Client: The target is a MoaD/ThiS family protein from a Candidatus Bathyarchaeota archaeon.

Target sequence: MIMRVLFKFYGNLMNYFGEKASIEVEEGVTVQEALMKLKLVDGTPAYASIFVNTHLQMFIVFVSGKHADLNTRLKGENVEVTVLPPIMGG

Starting nanobody, numbered sequentially like the target: EVQLVESGGGLVQPGGSLRLSCTASGMIYMIIPMGWYRQAPGNQRELAATILDEDYTKYADSVKGRFTISRDKNTVYLQMNSLKPEDTAVYYCHLLAIPYDDNLAHYWGQGTQVTVSS

This is the structural model for those sequences.
């Protein structure tokens, strides 16, 4: 089954991904799998981006308003994924 | 606009307890962590405790085991037990949040004084 994922990006991530990106994926893919299918604002595929591959594990993600991680599997017809740079530092 | 309302500070003897609270209000799309920073005279502001959710909390080493942070939606609480004179500081509510019409930003309360003296 195909689902729609709306990504919202904040902070300096907007420079790479823009403010929003929508993609259709198979239900059950992980957040990481869906994110890596995106195309950056400069045209680079996310899976080929040095920035994305270097920093991905540091991103903080929320799925439908709940804190989640890159391995969270997406389900439903429409889902919103919020993506943030690292935030829990001193 | 985002506003923070703090309460619960005061004067207490060593070994005593205080409970701080802070409520965030305004047109807020999402609040990420909420927490408390503190600043004693002559010192830099330092993290005391911060919470994303029940599974993701962080404490300064100097308060571990004595302070407990908790959160209910837009309100954060800091239970401060076994207070010591070195805990004397102004405590600032802090949050990292996304307003509906703006980017991710830091927000600070006005501060509440905690004084621990014998």
């Amino acid at each position: 089954m195909i689902m729609r994922v709306l990504f919202k990006f904040y902070g300096n991530l907007m420079n790479y991904f823009g403010e929003k990106a929508s993609i259709e994926v198979e239900e059950g893919v992980t957040v990481q799998e869906a994110l890596m299918k995106l195309k950056l604002v400069d045209g680079t595929p996310a899976y080929a981006s040095i920035f994305v591959n270097t920093h991905l594990q540091m991103f903080i993600v929320f799925v439908s308003g709940k804190h989640a991680d890159l391995n969270t599997r997406l389900k439903g017809e429409n889902v919103e994924v919020t993506v943030l740079p690292p935030i829990m530092g001193g | 606009e985002v506003q923070l309302v703090e309460s619960g500070g005061g004067l207490v003897q060593p070994g005593g307890s205080l409970r701080l609270s802070c409520t965030a209000s305004g047109m807020i799309y999402m609040i990420i962590p909420m927490g408390w920073y503190r600043q004693a005279p002559g010192n830099q502001r330092e993290l005391a405790a911060t919470i994303l959710d029940e599974d993701y909390t962080k404490y300064a080493d100097s308060v571990k085991g004595r302070f407990t942070i908790s959160r209910d939606k837009n309100t954060v609480y800091l239970q401060m037990n076994s207070l010591k004179p070195e805990d004397t500081a102004v405590y600032y509510c802090h949050l990292l949040a996304i307003p509906y019409d703006d980017n991710l930003a830091h927000y600070w309360g006005q501060g509440t004084q905690v004084t621990v003296s014998s």

Consultant: Every structure and binding outcome here is predicted, and none is measured.

Client: What does P99D do in the nanobody's CDR3?

Consultant: Predicted binding is improved, so P99D enters the baseline. Neither Pro99 nor Asp99 keeps in touch with the target. Elsewhere, binder Met30 gains contact with target Gly65, and binder Leu52 and Lys58 with target Met88. Removing proline's backbone constraint may let the binder settle differently, though no direct contact explains the gain.

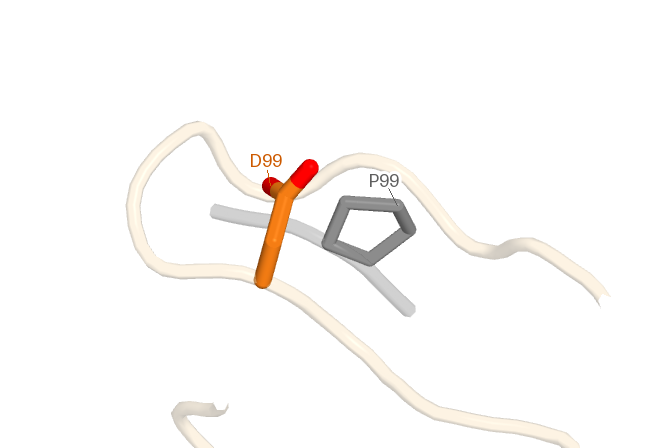
P99D is shown with the old side chain gray and the new one orange; target residues, blue in these close-ups, are too distant to appear. These views use one predicted model apiece and draw its polar contacts as dashes; some don't hold up in repeat predictions, and the text doesn't count them.

Client: What about L52K, in CDR2?

Consultant: Predicted affinity decreases sharply, and the baseline stands. Binder Leu52 rests against target Phe62, His67 and Met88, whereas the lysine variant cannot be placed reliably. A charged amine is probably costly to bury against these largely nonpolar side chains.

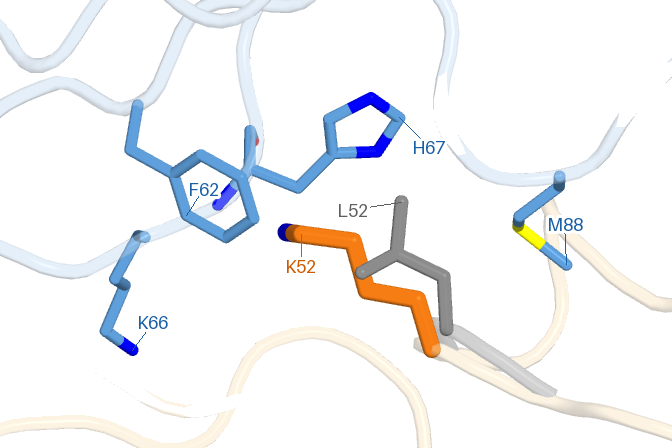
L52K is overlaid on the baseline pose, beside target Phe62, Lys66, His67 and Met88.

Client: And L52K+L96Y?

Consultant: Predicted binding is greatly reduced, so neither mutation stays. The pair replaces both Leu52 and the binder's CDR3 Leu96, which lies against target Ile87. No dependable complex emerges, and since L52K alone does similar harm, the tyrosine's effect is hidden.

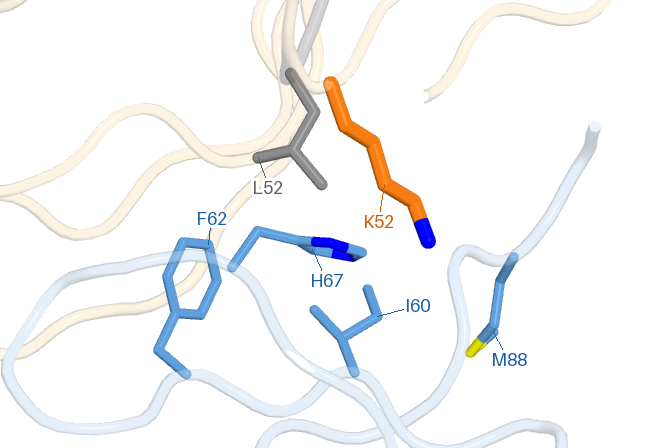
L52K is shown with target Ile60, Phe62, His67 and Met88.

Client: How does L52K+N103R fare?

Consultant: There is a large decrease in predicted affinity, and the pair is dropped. Binder Asn103, in CDR3, has no lasting target contact in the baseline, and the variant's placement is too uncertain to assign any to arginine. N103R does not appear to offset the loss of leucine packing.

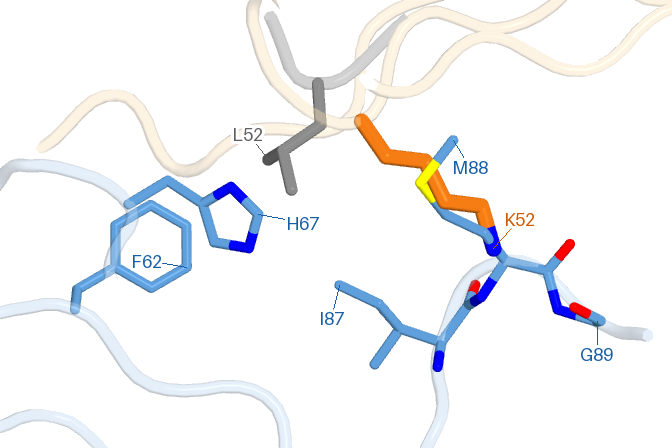
L52K is superimposed on the baseline pose, near target Phe62, His67, Ile87 and Met88.

Client: What comes of Y29A+I98M?

Consultant: Predicted binding is much reduced, leaving the baseline as it is. Binder Tyr29, in CDR1, hydrogen-bonds to target Glu80, while binder Ile98, in CDR3, leans on target Tyr10. Alanine's side chain cannot make that bond, and methionine is more flexible than isoleucine. Either could matter, but the variant has no trustworthy pose and the effects cannot be separated.

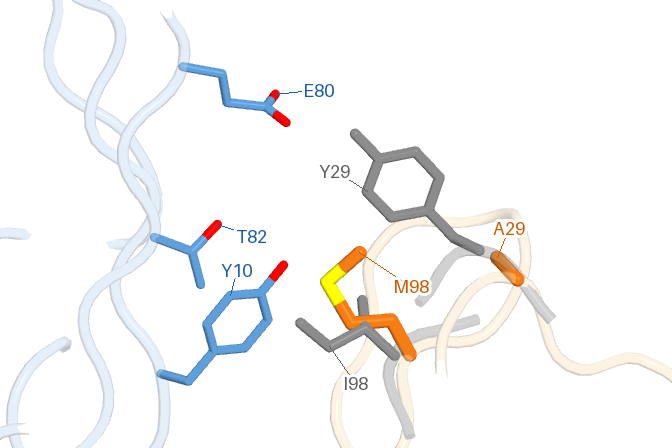
Y29A+I98M is shown with target Tyr10, Glu80 and Thr82.

Client: What happens with P33A, in CDR1?

Consultant: Predicted affinity increases, and P33A joins P99D in the baseline. Binder Pro33 touches target Ile87 and Met88, while Ala33 has no consistent partner, so the contacts don't account for the result. A smaller, less constrained residue may help its neighbours fit.

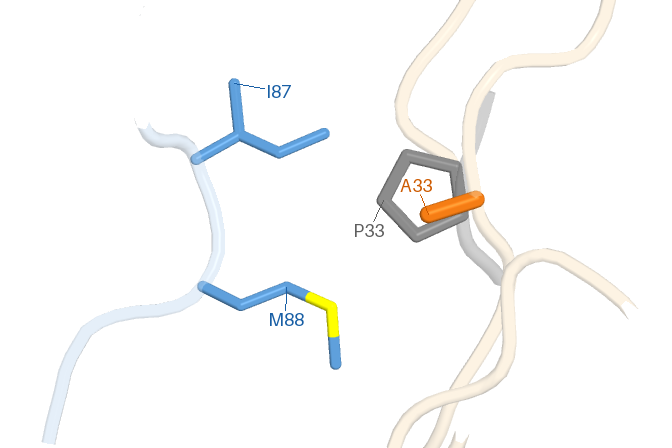
P33A is shown beside target Ile87 and Met88.

Client: How about Y29V+L52H?

Consultant: Predicted binding is strongly reduced, and both are discarded. In the baseline, binder Tyr29 bonds to target Glu80, and binder Leu52 meets target Phe62, His67 and Met88. The variant finds no convincing arrangement. Valine lacks tyrosine's hydroxyl and reach, and histidine is more polar than leucine, so either may contribute.

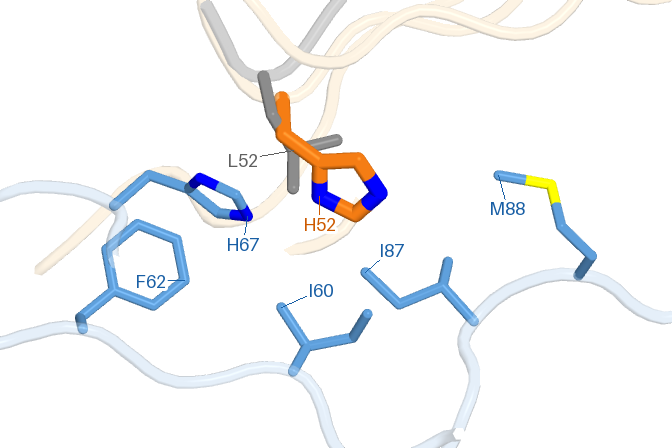
L52H is shown among target Ile60, Phe62, His67, Ile87 and Met88.

Client: What does the round with L104Q show?

Consultant: Predicted affinity decreases steeply, so leucine stays. Binder Leu104, in CDR3, spans target Tyr10 and Leu84, but glutamine keeps only Leu84. Binder Lys58 also loses its packing against target Met88 and its hydrogen bond to that residue's backbone. A polar amide seems poorly suited to the space between an aromatic ring and a leucine.

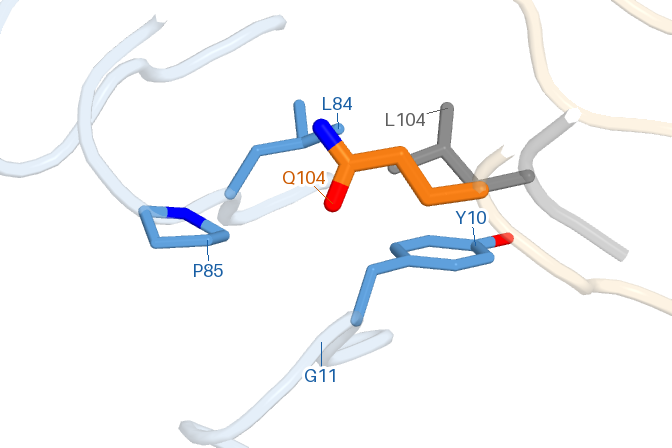
L104Q is shown with target Tyr10, Gly11, Leu84 and Pro85.

Client: And M30L+D53G?

Consultant: Predicted binding is improved, and both pass into the baseline. In CDR1, binder Leu30 keeps methionine's contacts with target Phe62 and Gly65 but gives up Thr82. In CDR2, binder Asp53 hydrogen-bonds to and rests against target His67, whereas Gly53 only grazes Phe62 and His67.

Meanwhile, binder Leu52 trades target Met88 for Ile60, and binder Lys58 also leaves Met88. Reseating Leu52 might outweigh the lost hydrogen bond, but neither mutation can take the credit alone.

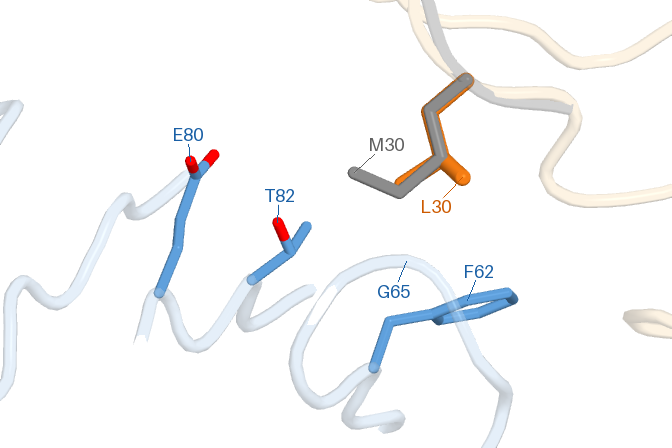
M30L is shown with target Phe62, Gly65, Glu80 and Thr82.

Client: What does L52K do on this baseline?

Consultant: It causes a large decrease in predicted affinity and is not kept. Binder Leu52 now contacts target Ile60, Phe62 and His67, while lysine retains only His67. The lost partners are both hydrophobic, which supports the idea that this patch needs a nonpolar side chain.

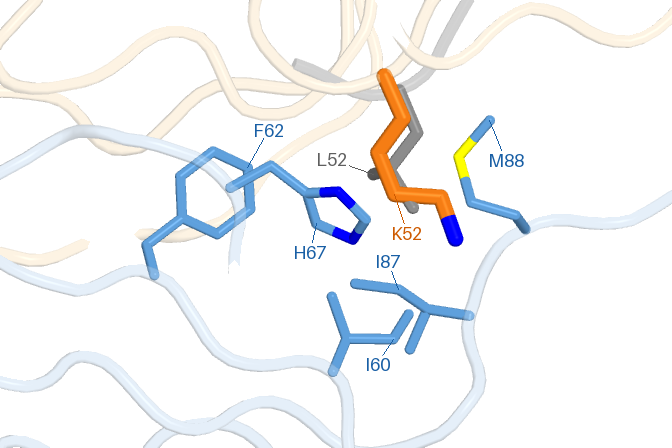
L52K is shown near target Ile60, Phe62, His67, Ile87 and Met88.

Client: And L52K+L96Y on this baseline?

Consultant: Predicted binding is reduced, so the pair is set aside. Binder Lys52 again keeps only target His67, and binder Tyr96 meets target Ile87 as leucine does. Binder Asp102 loses its salt bridge to target Lys20 but gains packing and a hydrogen bond with target Tyr10. The setback is milder than with L52K alone, suggesting that tyrosine compensates partly in this setting.

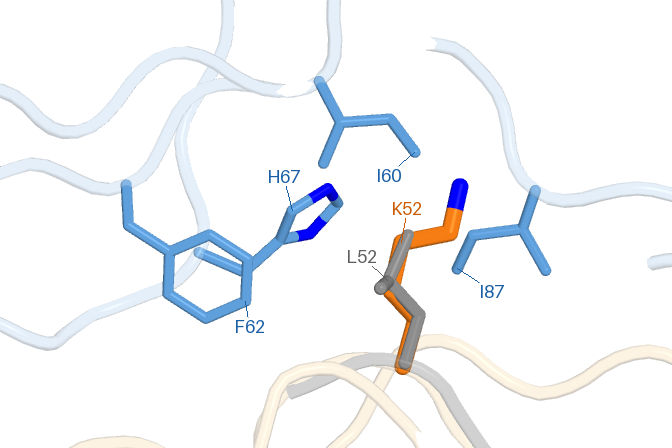
L52K is shown alongside target Ile60, Phe62, His67 and Ile87.

Client: What is the effect of T57K, in CDR2?

Consultant: Predicted binding is essentially unchanged, and the baseline keeps Thr57. Neither threonine nor lysine engages the target consistently. The charge is probably tolerated because, unlike at binder position 52, it stays outside the packed interface.

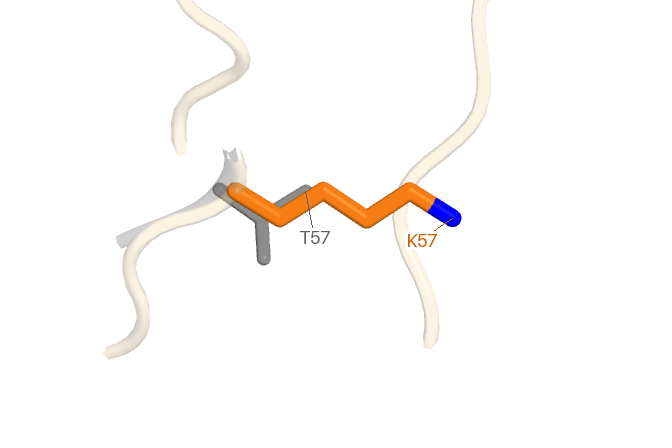
T57K is shown with no target residue near enough to draw.

Client: How does L104K turn out?

Consultant: Predicted affinity decreases greatly, and the mutation is rejected. Binder Leu104 nestles against target Tyr10 and Leu84, while the lysine variant has no reliable placement. Together with the glutamine result, this suggests that the site disfavors polar side chains, charged or not.

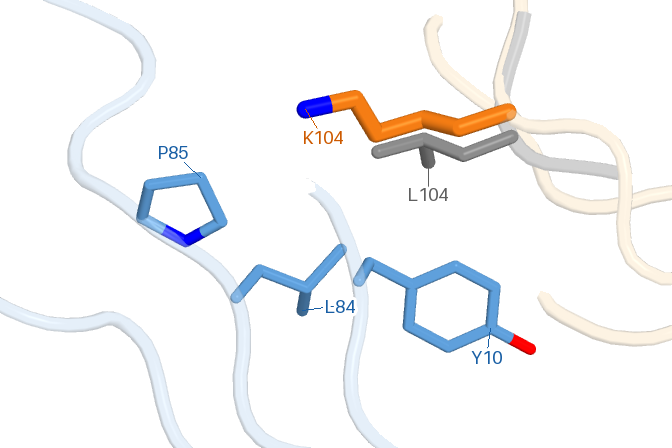
L104K is shown with target Tyr10, Leu84 and Pro85.

Client: What about I32V, in CDR1?

Consultant: Predicted binding is reduced, so the binder keeps Ile32. Both side chains touch target Phe62 and Leu84, so a change of partners is not the explanation. Valine is one carbon smaller and may fill the same space less snugly.

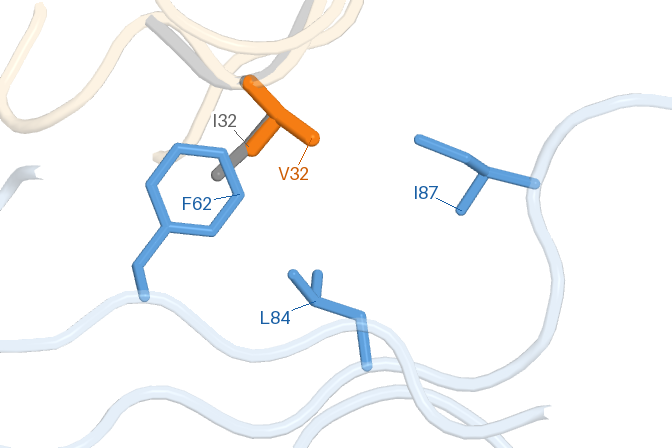
I32V is shown beside target Phe62, Leu84 and Ile87.

Client: What follows from Y29S+L52K?

Consultant: A sharp decrease in predicted affinity, and the baseline holds. Binder Ser29 loses tyrosine's hydrogen bond to target Glu80, plausibly because its hydroxyl cannot reach as far. Binder Lys52 merely brushes target Ile60 and His67, where leucine sits against both and Phe62. The salt bridge from binder Asp102 to target Lys20 also goes. L52K is so damaging alone that serine's share is unclear.

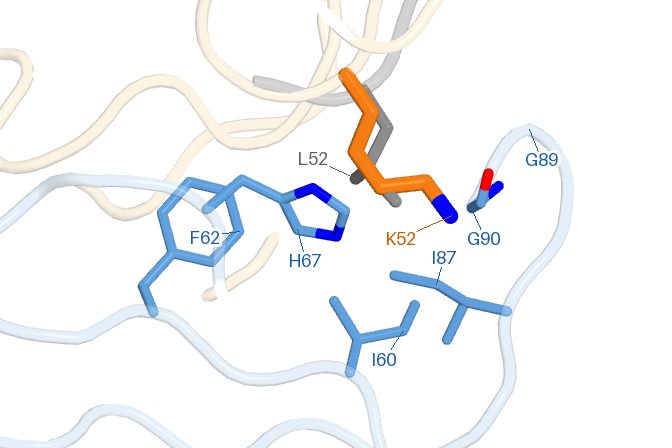
L52K is shown with nearby target residues including Ile60, Phe62, His67 and Ile87.

Client: And G53F?

Consultant: Predicted binding is severely reduced, so glycine remains. Binder Gly53 skims target Phe62 and His67, and with phenylalanine the complex is too uncertain to read. Aspartate fits here in earlier baselines, so a side chain is possible, but a bulky ring may crowd the site or distort CDR2.

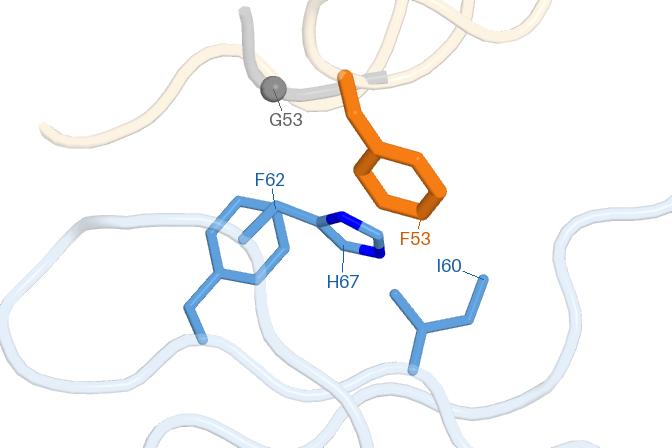
G53F is shown with target Ile60, Phe62 and His67.

Client: Where does Y29N+L104V lead?

Consultant: Predicted affinity decreases by a wide margin, and neither is adopted. Binder Asn29 lacks tyrosine's bond to target Glu80, and binder Val104 holds target Tyr10 but loses Leu84. Elsewhere, binder Leu52 parts from target Phe62, binder Tyr56 parts from target His67, and binder Asp102 swaps target Lys20 for a hydrogen bond to Tyr10. The shorter side chains may unsettle the whole interface, though their separate roles are unknown.

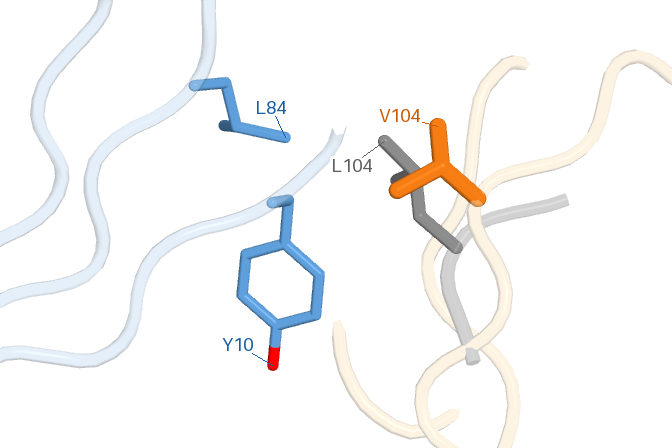
L104V is shown with target Tyr10 and Leu84.

Client: What does Y100E+N103R do in CDR3?

Consultant: Predicted binding is about the same, and the pair is not carried forward. Neither binder position holds a persistent target contact before or after, which may be why both accept a charge. Binder Asp102 gives up its salt bridge with target Lys20 for packing and a hydrogen bond with target Tyr10.

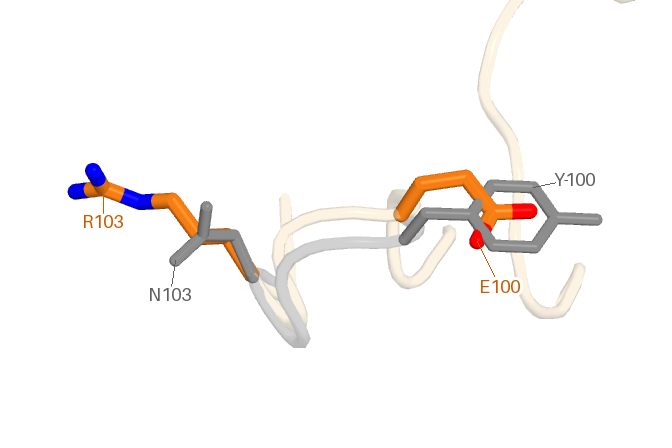
Y100E+N103R is shown with no target residue within drawing range.

Client: How about D102N?

Consultant: Predicted affinity stays roughly level, and the baseline retains aspartate. Binder Asp102, in CDR3, forms salt bridges with target Lys8 and Lys20. Neutral asparagine instead lies against target Tyr10 and hydrogen-bonds to it. Exposed salt bridges often add little because water competes for the charges, so the two arrangements may be worth about the same.

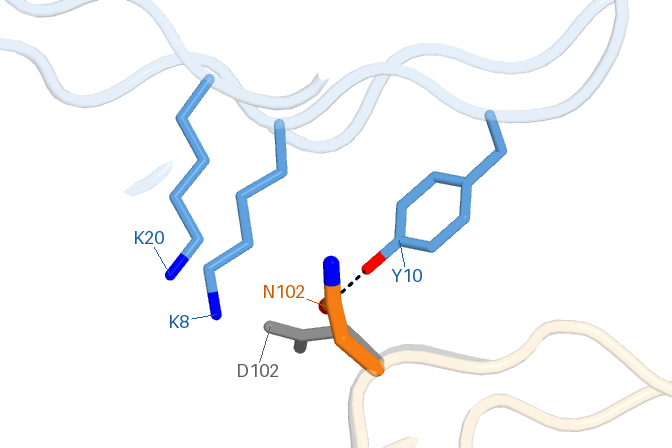
D102N is shown with target Lys8, Tyr10 and Lys20.

Client: Which design is best overall?

Consultant: The one carrying M30L+P33A+D53G+P99D. Its predicted binding is greatly improved over the start, with moderate confidence in the modelled interface.

Its sequence: EVQLVESGGGLVQPGGSLRLSCTASGMIYLIIAMGWYRQAPGNQRELAATILGEDYTKYADSVKGRFTISRDKNTVYLQMNSLKPEDTAVYYCHLLAIDYDDNLAHYWGQGTQVTVSS

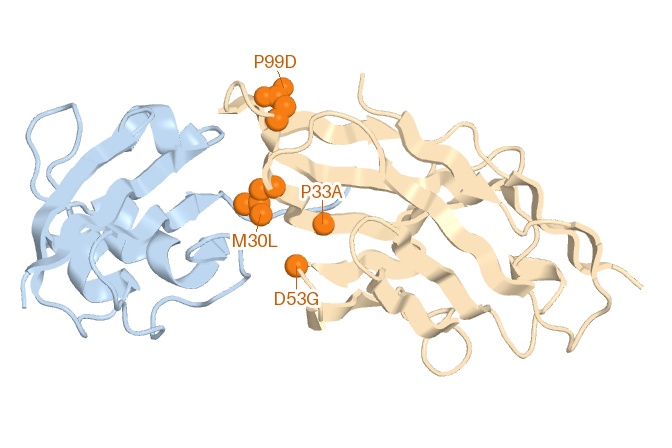
The whole final complex is shown with the target pale blue, the binder pale orange and the side chains that differ from the start as orange spheres.

Client: What does this target want from a binder?

Consultant: The predictions favor nonpolar side chains fitted closely to the target's strands and adjoining loops. Binder Leu52 covers target Ile60, Phe62 and His67, and binder Leu104 spans target Tyr10 and Leu84. Binder Ile32 meets target Phe62 and Leu84, and is preferred to valine. These have the clearest support from single mutations.

Further packing comes from binder Leu30 on target Phe62 and Gly65, and from binder Tyr56, Leu96 and Ile98 on target His67, Ile87 and Tyr10, respectively. Binder Tyr29's hydrogen bond to target Glu80 looks worth keeping, although that residue is never changed alone. Binder position 102 accepts either aspartate, facing the target's lysines, or asparagine, facing its Tyr10.

In the binder's loops, the predictions favor Ala33 and Asp99 over proline, and Gly53 together with Leu30, while new charges at 57, 100 and 103 make little difference. They argue against lysine at 52, polar side chains at 104, a smaller residue at 32 and a bulky ring at 53.